# Nanobody design against an Actinomycetota transcriptional regulator

A tryptophan on a strand is the most distinctive residue of this site, which also takes in nonpolar helical side chains and several arginines. The target is a transcriptional regulator from Actinomycetota, possibly just one domain of it, and the binder is a nanobody. Every structure and binding effect here is computed, not measured.

Target sequence: MFDTDQYWVQAAPFRALVARFLDLTGLPWPLIARHAGVPPAVVHRLLYGRDGRAPGRIPSDCARRLLAVDETQLVRLARDRYR

Starting nanobody: QVQLQESGGGLVQAGGSLRLSCAASGNISNIVLTGWYRQAPGKERELVASILSNGFTDYADSVKGRFTISRDNAKNTVYLQMNSLKPEDTAVYYCAADDFYASRSRGGEDVNYDYWGQGTQVTVSS

In silico complex, binder last:
């Protein structure tokens, strides 16, 4: 199994971005992660940390996916909440 | 490579305003976030404001409502408009940026950006 190139960016602005999505929509964080296509563990660690520590960095691919989230579509998802 | 040049610092009376500028040059197409940090004497560096490539902004609680971060994509410049300045805002202000490809480290490390400006002094007198 070959390592793929993986790059990392500062986590804190993305923590704030996810918090914005939560505040805007009232959606549970797992639905935010699913919609963005980001592993739930990454989003959970971003919001709540691990062993009491907030992550310093997140994978660039995850950051890119979070940046691609359209807030209008999230609001639509919240209104149409199927659970 | 990314170079960041800061400007706009200075001495201002309490209640006054300043606008800091951070001009970016070099290989800037992959910049994902730009932030303003400040460090007062004897204190740790703290995040003041950040802006993501999609335009999302965030602020430290101590500056919310008073400071505004913005970006002019045509000039590749990020601004920090500082209004209602207080003596406790006195610090060296640093511009910093990350791009998608600058670090291969998973981290556990502090929020250490890949690129930093030189810093500009802001002094707010009583």
């Amino acid at each position: 199994m070959f390592d793929t190139d993986q790059y990392w960016v500062q986590a804190a602005p993305f923590r704030a971005l996810v918090a914005r999505f939560l505040d805007l929509t009232g959606l549970p964080w797992p639905l935010i992660a699913r919609h963005a296509g980001v592993p739930p563990a990454v989003v959970h660690r971003l919001l709540y940390g691990r062993d009491g520590r907030a992550p310093g960095r997140i994978p660039s691919d995850c950051a890119r996916r979070l940046l691609a989230v359209d807030e209008t579509q999230l609001v639509r998802l919240a209104r149409d909440r199927y659970r | 490579q990314v170079q960041l040049q800061e400007s706009g610092g200075g001495l201002v009376q309490a209640g006054g305003s300043l606008r800091l500028s951070c001009a970016a040059s070099g290989n800037i197409s992959n910049i994902v976030l730009t932030g303003w940090y400040r460090q007062a004497p004897g204190k740790e560096r703290e995040l003041v404001a950040s802006i993501l490539s999609n335009g999302f902004t965030d602020y430290a609680d101590s500056v919310k409502g008073r400071f505004t971060i913005s970006r002019d994509n045509a000039k590749n410049t990020v601004y920090l408009q500082m209004n209602s300045l207080k003596p406790e805002d006195t610090a060296v202000y640093y511009c910093a940026a990350d791009d998608f490809y600058a670090s291969r480290s998973r981290g556990g490390e502090d929020v250490n950006y890949d690129y930093w400006g030189q810093g500009t002094q802001v002094t707010v007198s009583s």

Numbering is sequential along each chain, with no antibody scheme. Each candidate adds replacements to the running best, initially the starting nanobody, and is compared with it.

## CDR2 and the helical face

The first candidate combines L52M and N54M. Binder Leu52 sits among target Pro13, Phe14, Leu17 and Leu67, and binder Asn54 also rests against Leu67. The modelled interface deteriorates sharply, with no reliable placement of the nanobody. Flexible methionine may fit this patch less well than branched leucine, though either replacement could be responsible.

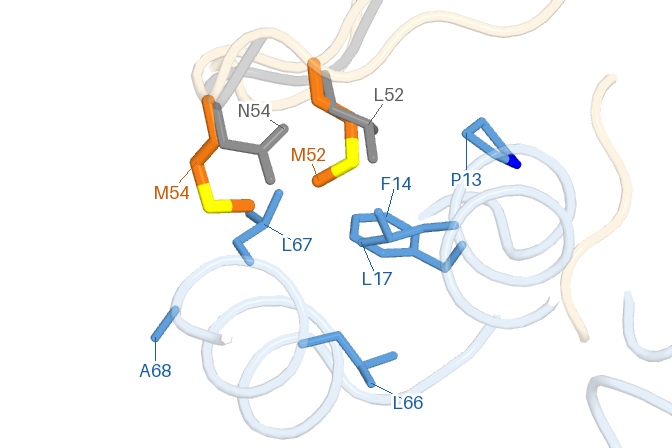
L52M and N54M overlaid on the earlier pose, with old side chains gray, new ones orange, and target residues including Pro13, Phe14, Leu17 and Leu67 blue. Only one of the repeated predictions is pictured each time, with dashes for its possible hydrogen bonds; the discussion ignores those that don't recur across predictions.

Next come L33I, L52S and F100Y. In CDR1, Leu33 touches target Pro13, while CDR2's Leu52 covers the nonpolar patch. In CDR3, Phe100 lies against target Ser60, Arg64 and Leu67 and hydrogen-bonds to Ser60 through its backbone. The result is a large predicted loss, and the binding mode becomes uncertain. Serine probably leaves the patch poorly covered, but its share cannot be separated.

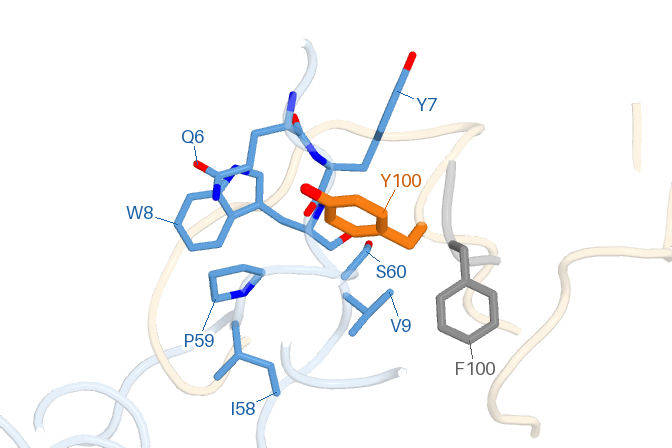
F100Y overlaid on the earlier pose, near target Tyr7, Trp8, Val9 and Ser60.

Another candidate carries F56L, S103G and S105F. Binder Phe56 spans target Ala16, Leu17 and Arg20. Ser103 makes a main-chain hydrogen bond with the target's Trp8 backbone, and Ser105 only grazes target Trp8 and Arg57. This design underperforms badly in silico and has no dependable pose. Losing the ring, loosening CDR3 with glycine and adding bulk are all possible causes.

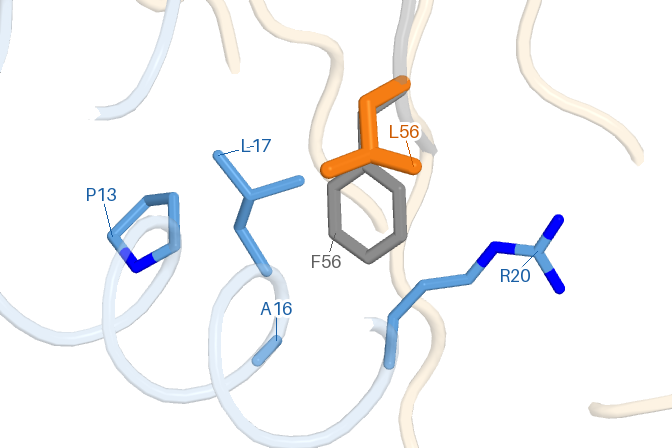
F56L overlaid on the earlier pose, beside target Ala16, Leu17 and Arg20.

L52A alone shortens the leucine lying among target Pro13, Phe14, Leu17 and Leu67. The predicted loss is large, leaving no trustworthy complex. Alanine is still nonpolar, so the likely problem is that it cannot fill the space.

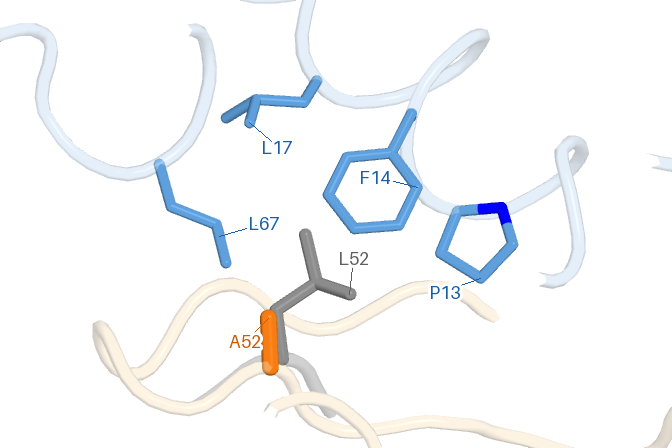
L52A among target Pro13, Phe14, Leu17 and Leu67.

## Around Gln10 and Pro13

S53G, D98H and V111S arrive together. Binder Ser53 and Val111 merely brush target Leu67 and Gln10, respectively. Binder Asp98 lies against Gln10, hydrogen-bonds to its backbone and forms a salt bridge with target Arg57. The modelled interface deteriorates severely, and the nanobody finds no convincing position. Removing a negative charge beside arginine is a plausible, unisolated cause.

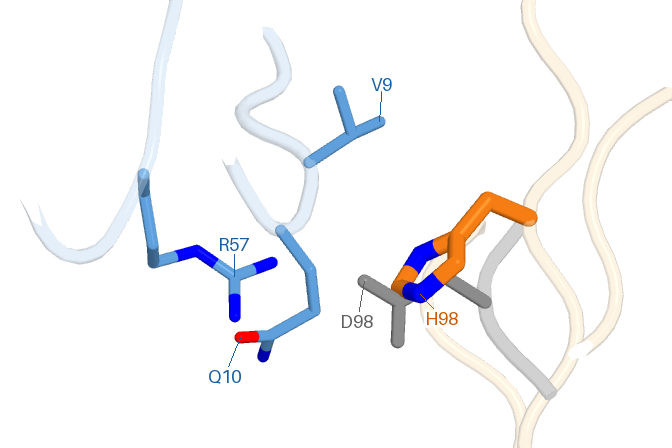
D98H beside target Val9, Gln10 and Arg57.

F56V, on its own, replaces the ring that covers target Ala16, Leu17 and Arg20. A large predicted loss follows, with the pose unresolved. Nonpolar character alone seems insufficient, since short, branched valine lacks the ring's reach and flat face.

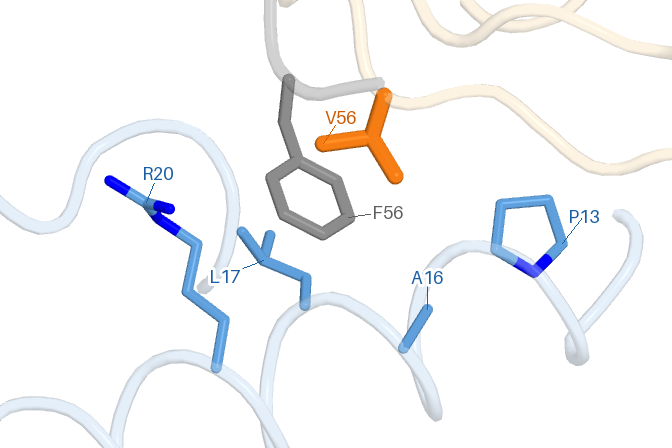
F56V near target Pro13, Ala16, Leu17 and Arg20.

L33H changes only the CDR1 leucine resting on target Pro13. The modelled interface improves, and this candidate becomes the running best. His33 keeps the same partner, so the contacts do not explain the gain, although flat rings often sit well against proline.

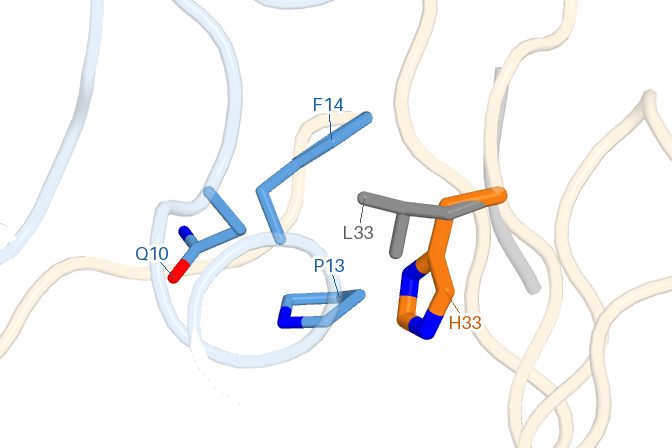
L33H beside target Gln10, Pro13 and Phe14.

## CDR3 and the strands

The next candidate makes D98S, S103V and Y113S. Binder Asp98 and Tyr113 both lie against target Gln10, with Asp98 also bonding to its backbone, while Ser103 pairs with the backbone of target Trp8. It underperforms the running best in silico. Ser98 hydrogen-bonds to Gln10, and Val103 keeps the backbone pairing while touching target Trp8 and Arg57. However, Ser113 has no lasting contact, binder Tyr101 loses its bond to target Arg64, and binder Arg106 leaves Trp8. These losses may outweigh valine's added packing.

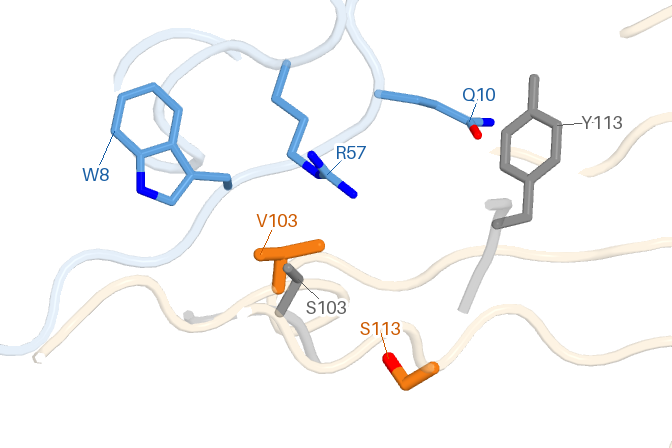
S103V and Y113S with target Trp8, Gln10 and Arg57.

F56N, D98L and Y113S alter both Phe56, over target Ala16, Leu17 and Arg20, and the Asp98 and Tyr113 pair on target Gln10. The modelled interface deteriorates greatly and no credible pose emerges. Two rings and a hydrogen-bonding side chain go at once, which probably weakens both regions.

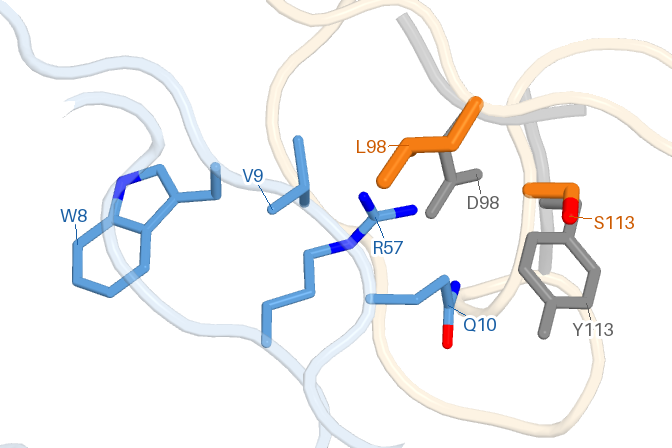
D98L and Y113S overlaid on the earlier pose, near target Trp8, Val9, Gln10 and Arg57.

F100L is paired with G108E. Binder Phe100 contacts target Ser60, Arg64 and Leu67, whereas Gly108 hardly reaches target Gly56. There is a predicted gain, and both replacements join His33 in the running best. Leu100 keeps its packing and backbone bond with Ser60 but gives up the other partners. Binder Val32 shifts from target Val9 and Phe14 to Leu67, and Glu108 has no stable contact. The smaller leucine may let the loops settle, or the acid may suit the nearby arginines, but neither effect is isolated.

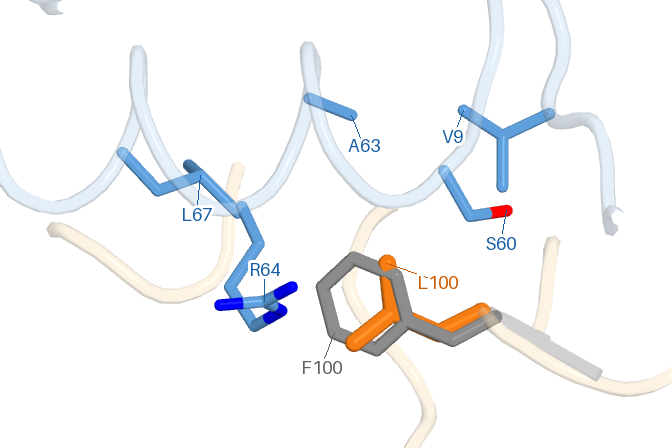
F100L with target Val9, Ser60, Arg64 and Leu67.

F56R, R106Y and Y113F follow. Binder Phe56 covers target Ala16, Leu17 and Arg20, Arg106 leans on target Trp8, and Tyr113 on target Gln10. In silico the candidate underperforms by a wide margin, without a well-defined pose. Arg56 would bring positive charge near the target's Arg20, though the other replacements may contribute.

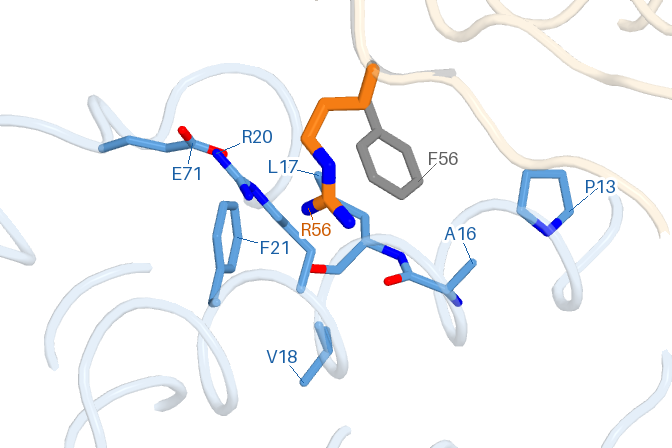
F56R overlaid on the earlier pose, near target Ala16, Leu17 and Arg20.

D99E, A102P and N112D all fall in CDR3. Asp99 and Ala102 only skim target Val9 and Tyr7, respectively, and Asn112 bonds through its backbone to target Arg57. The candidate outperforms the running best in silico and takes its place. Glu99 stays marginal, Asp112 keeps the backbone bond, and Pro102 now rests on target Trp8. Binder Tyr101 gains packing on target Ser60 and a hydrogen bond to target Asp61. In exchange, binder Ser103 and Arg106 lose their Trp8 contacts, Arg106 approaches the like-charged Arg57, and binder Leu100 stops packing on Ser60. Proline may steady the loop and the added acid may suit this basic surface, but the credit belongs to the set.

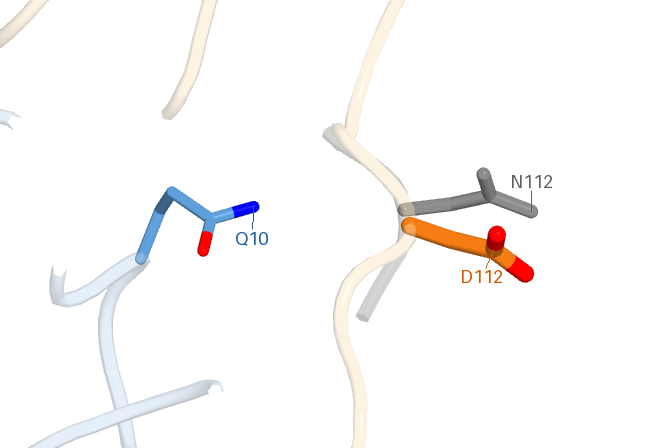
N112D beside target Gln10.

## From the helical face to Arg57

F56E, D110Y and Y113P form the next candidate. Binder Phe56 lies over target Ala16, Leu17 and Arg20, the Asp110 backbone bonds to target Arg57, and Tyr113 touches target Gln10. The predicted loss is large. The nanobody shifts, with Glu56 hydrogen-bonding to target Arg45 and the Arg57 backbone, while Tyr110 and Pro113 make no persistent contact. The new bonds apparently cannot make up for the original packing.

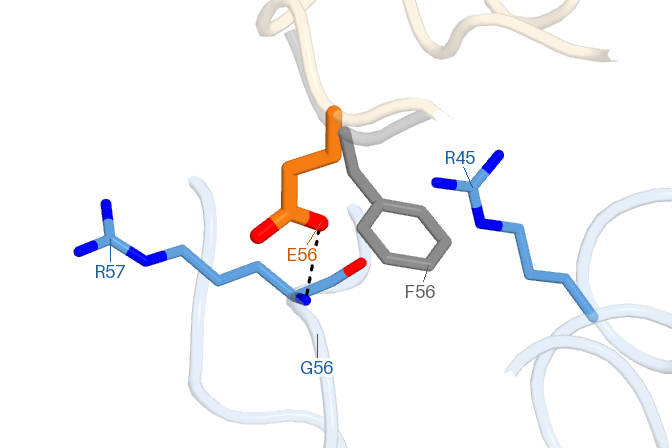
F56E near target Arg45, Gly56 and Arg57, with the old binder overlaid on the new pose.

L52F and L100I change the leucine among target Pro13, Phe14, Leu17 and Leu67 and the leucine whose backbone bonds to target Ser60. The modelled interface deteriorates drastically, and placement becomes unreliable. Phenylalanine may crowd the patch, or isoleucine's branching may disturb CDR3.

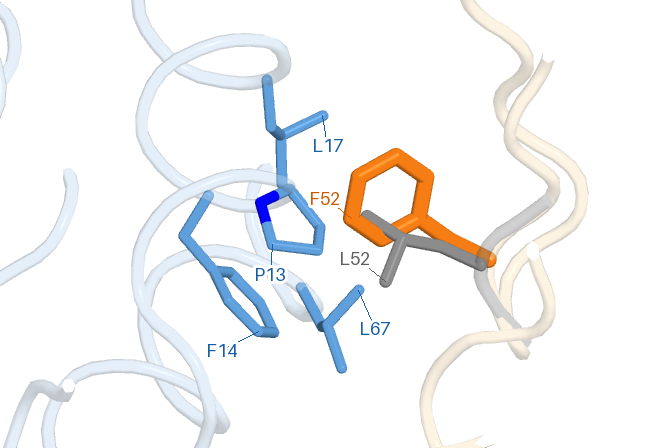
L52F among target Pro13, Phe14, Leu17 and Leu67.

F56N now appears alone, again removing the ring from target Ala16, Leu17 and Arg20. It brings a plain predicted loss. Asn56 touches only Leu17, and binder Leu52 loses target Leu67, suggesting that the ring also helps seat its neighbor. The setback is milder than with valine, but the designs differ elsewhere, so the two are not directly comparable.

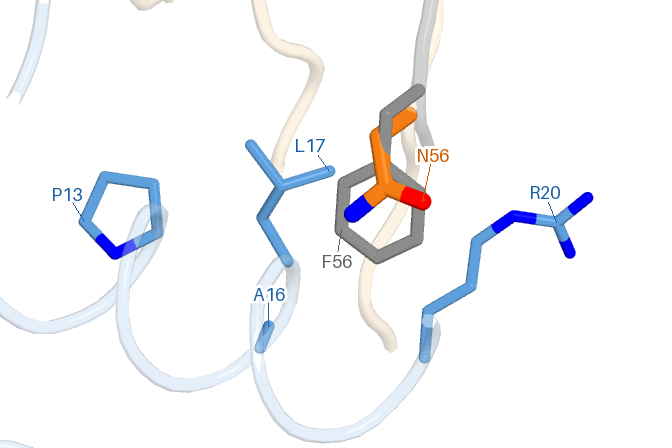
F56N near target Pro13, Ala16, Leu17 and Arg20.

G107L comes with D114H. Binder Gly107 lightly touches target Trp8 and Arg57, and Asp114 forms a salt bridge with Arg57. The candidate underperforms heavily in silico. Neither new residue holds a contact, binder Pro102 leaves Trp8, and binder Arg106 leaves Arg57. Binder Asp98 regains its bond to the target's Gln10 backbone and Leu100 packs on target Ser60 again. The lost salt bridge, a loop shape that needs glycine, or both could explain the result.

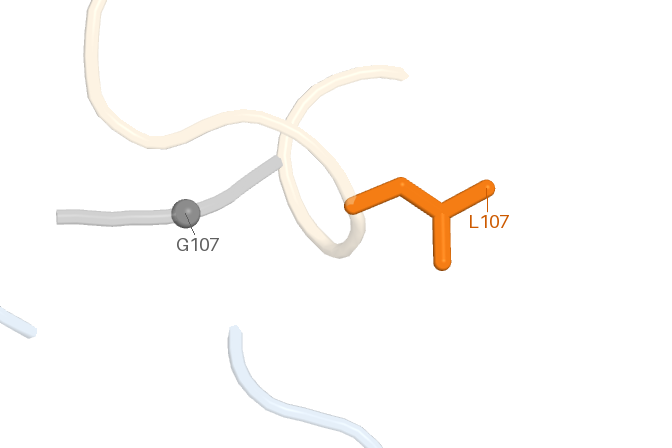
G107L, with the old binder overlaid on the new pose and no target residue close enough to draw.

## The whole interface

The best design overall carries L33H, D99E, F100L, A102P, G108E and N112D. It far outperforms the starting nanobody in silico, and its interface is predicted with confidence.

Final nanobody: QVQLQESGGGLVQAGGSLRLSCAASGNISNIVHTGWYRQAPGKERELVASILSNGFTDYADSVKGRFTISRDNAKNTVYLQMNSLKPEDTAVYYCAADELYPSRSRGEEDVDYDYWGQGTQVTVSS

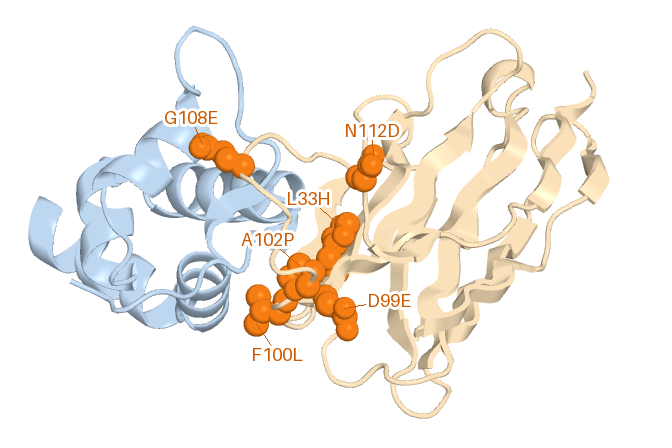
The final complex, with the target pale blue, the binder pale orange and side chains that differ from the start as orange spheres.

On the helical face, the predictions favor binder Leu52 filling the patch formed by target Pro13, Phe14, Leu17 and Leu67, and the Phe56 ring spanning target Ala16, Leu17 and Arg20. They prefer histidine to leucine at binder position 33, against Pro13. These positions have the clearest support, because each is tested by a lone replacement.

In CDR3, where the evidence comes from combined replacements, the predictions favor an acidic loop facing the target's arginines. In the final model, binder Glu108, Glu109 and Asp114 form salt bridges with target Arg45, Arg53 and Arg57, respectively, and the backbones of binder Asp110 and Asp112 also bond to Arg57. Binder Pro102 and Glu108 rest on target Trp8, while Asp98 and Tyr113 cover target Gln10. Binder Leu100 bonds through its backbone to target Ser60, and Tyr101 offers a ring to target Tyr7 and hydrogen bonds to target Asp61 and Arg64.

The predictions argue against resizing binder Leu52 or giving up the Phe56 ring. With less certainty, they also disfavor replacing Tyr113 or stripping the acids from binder positions 98, 110 and 114.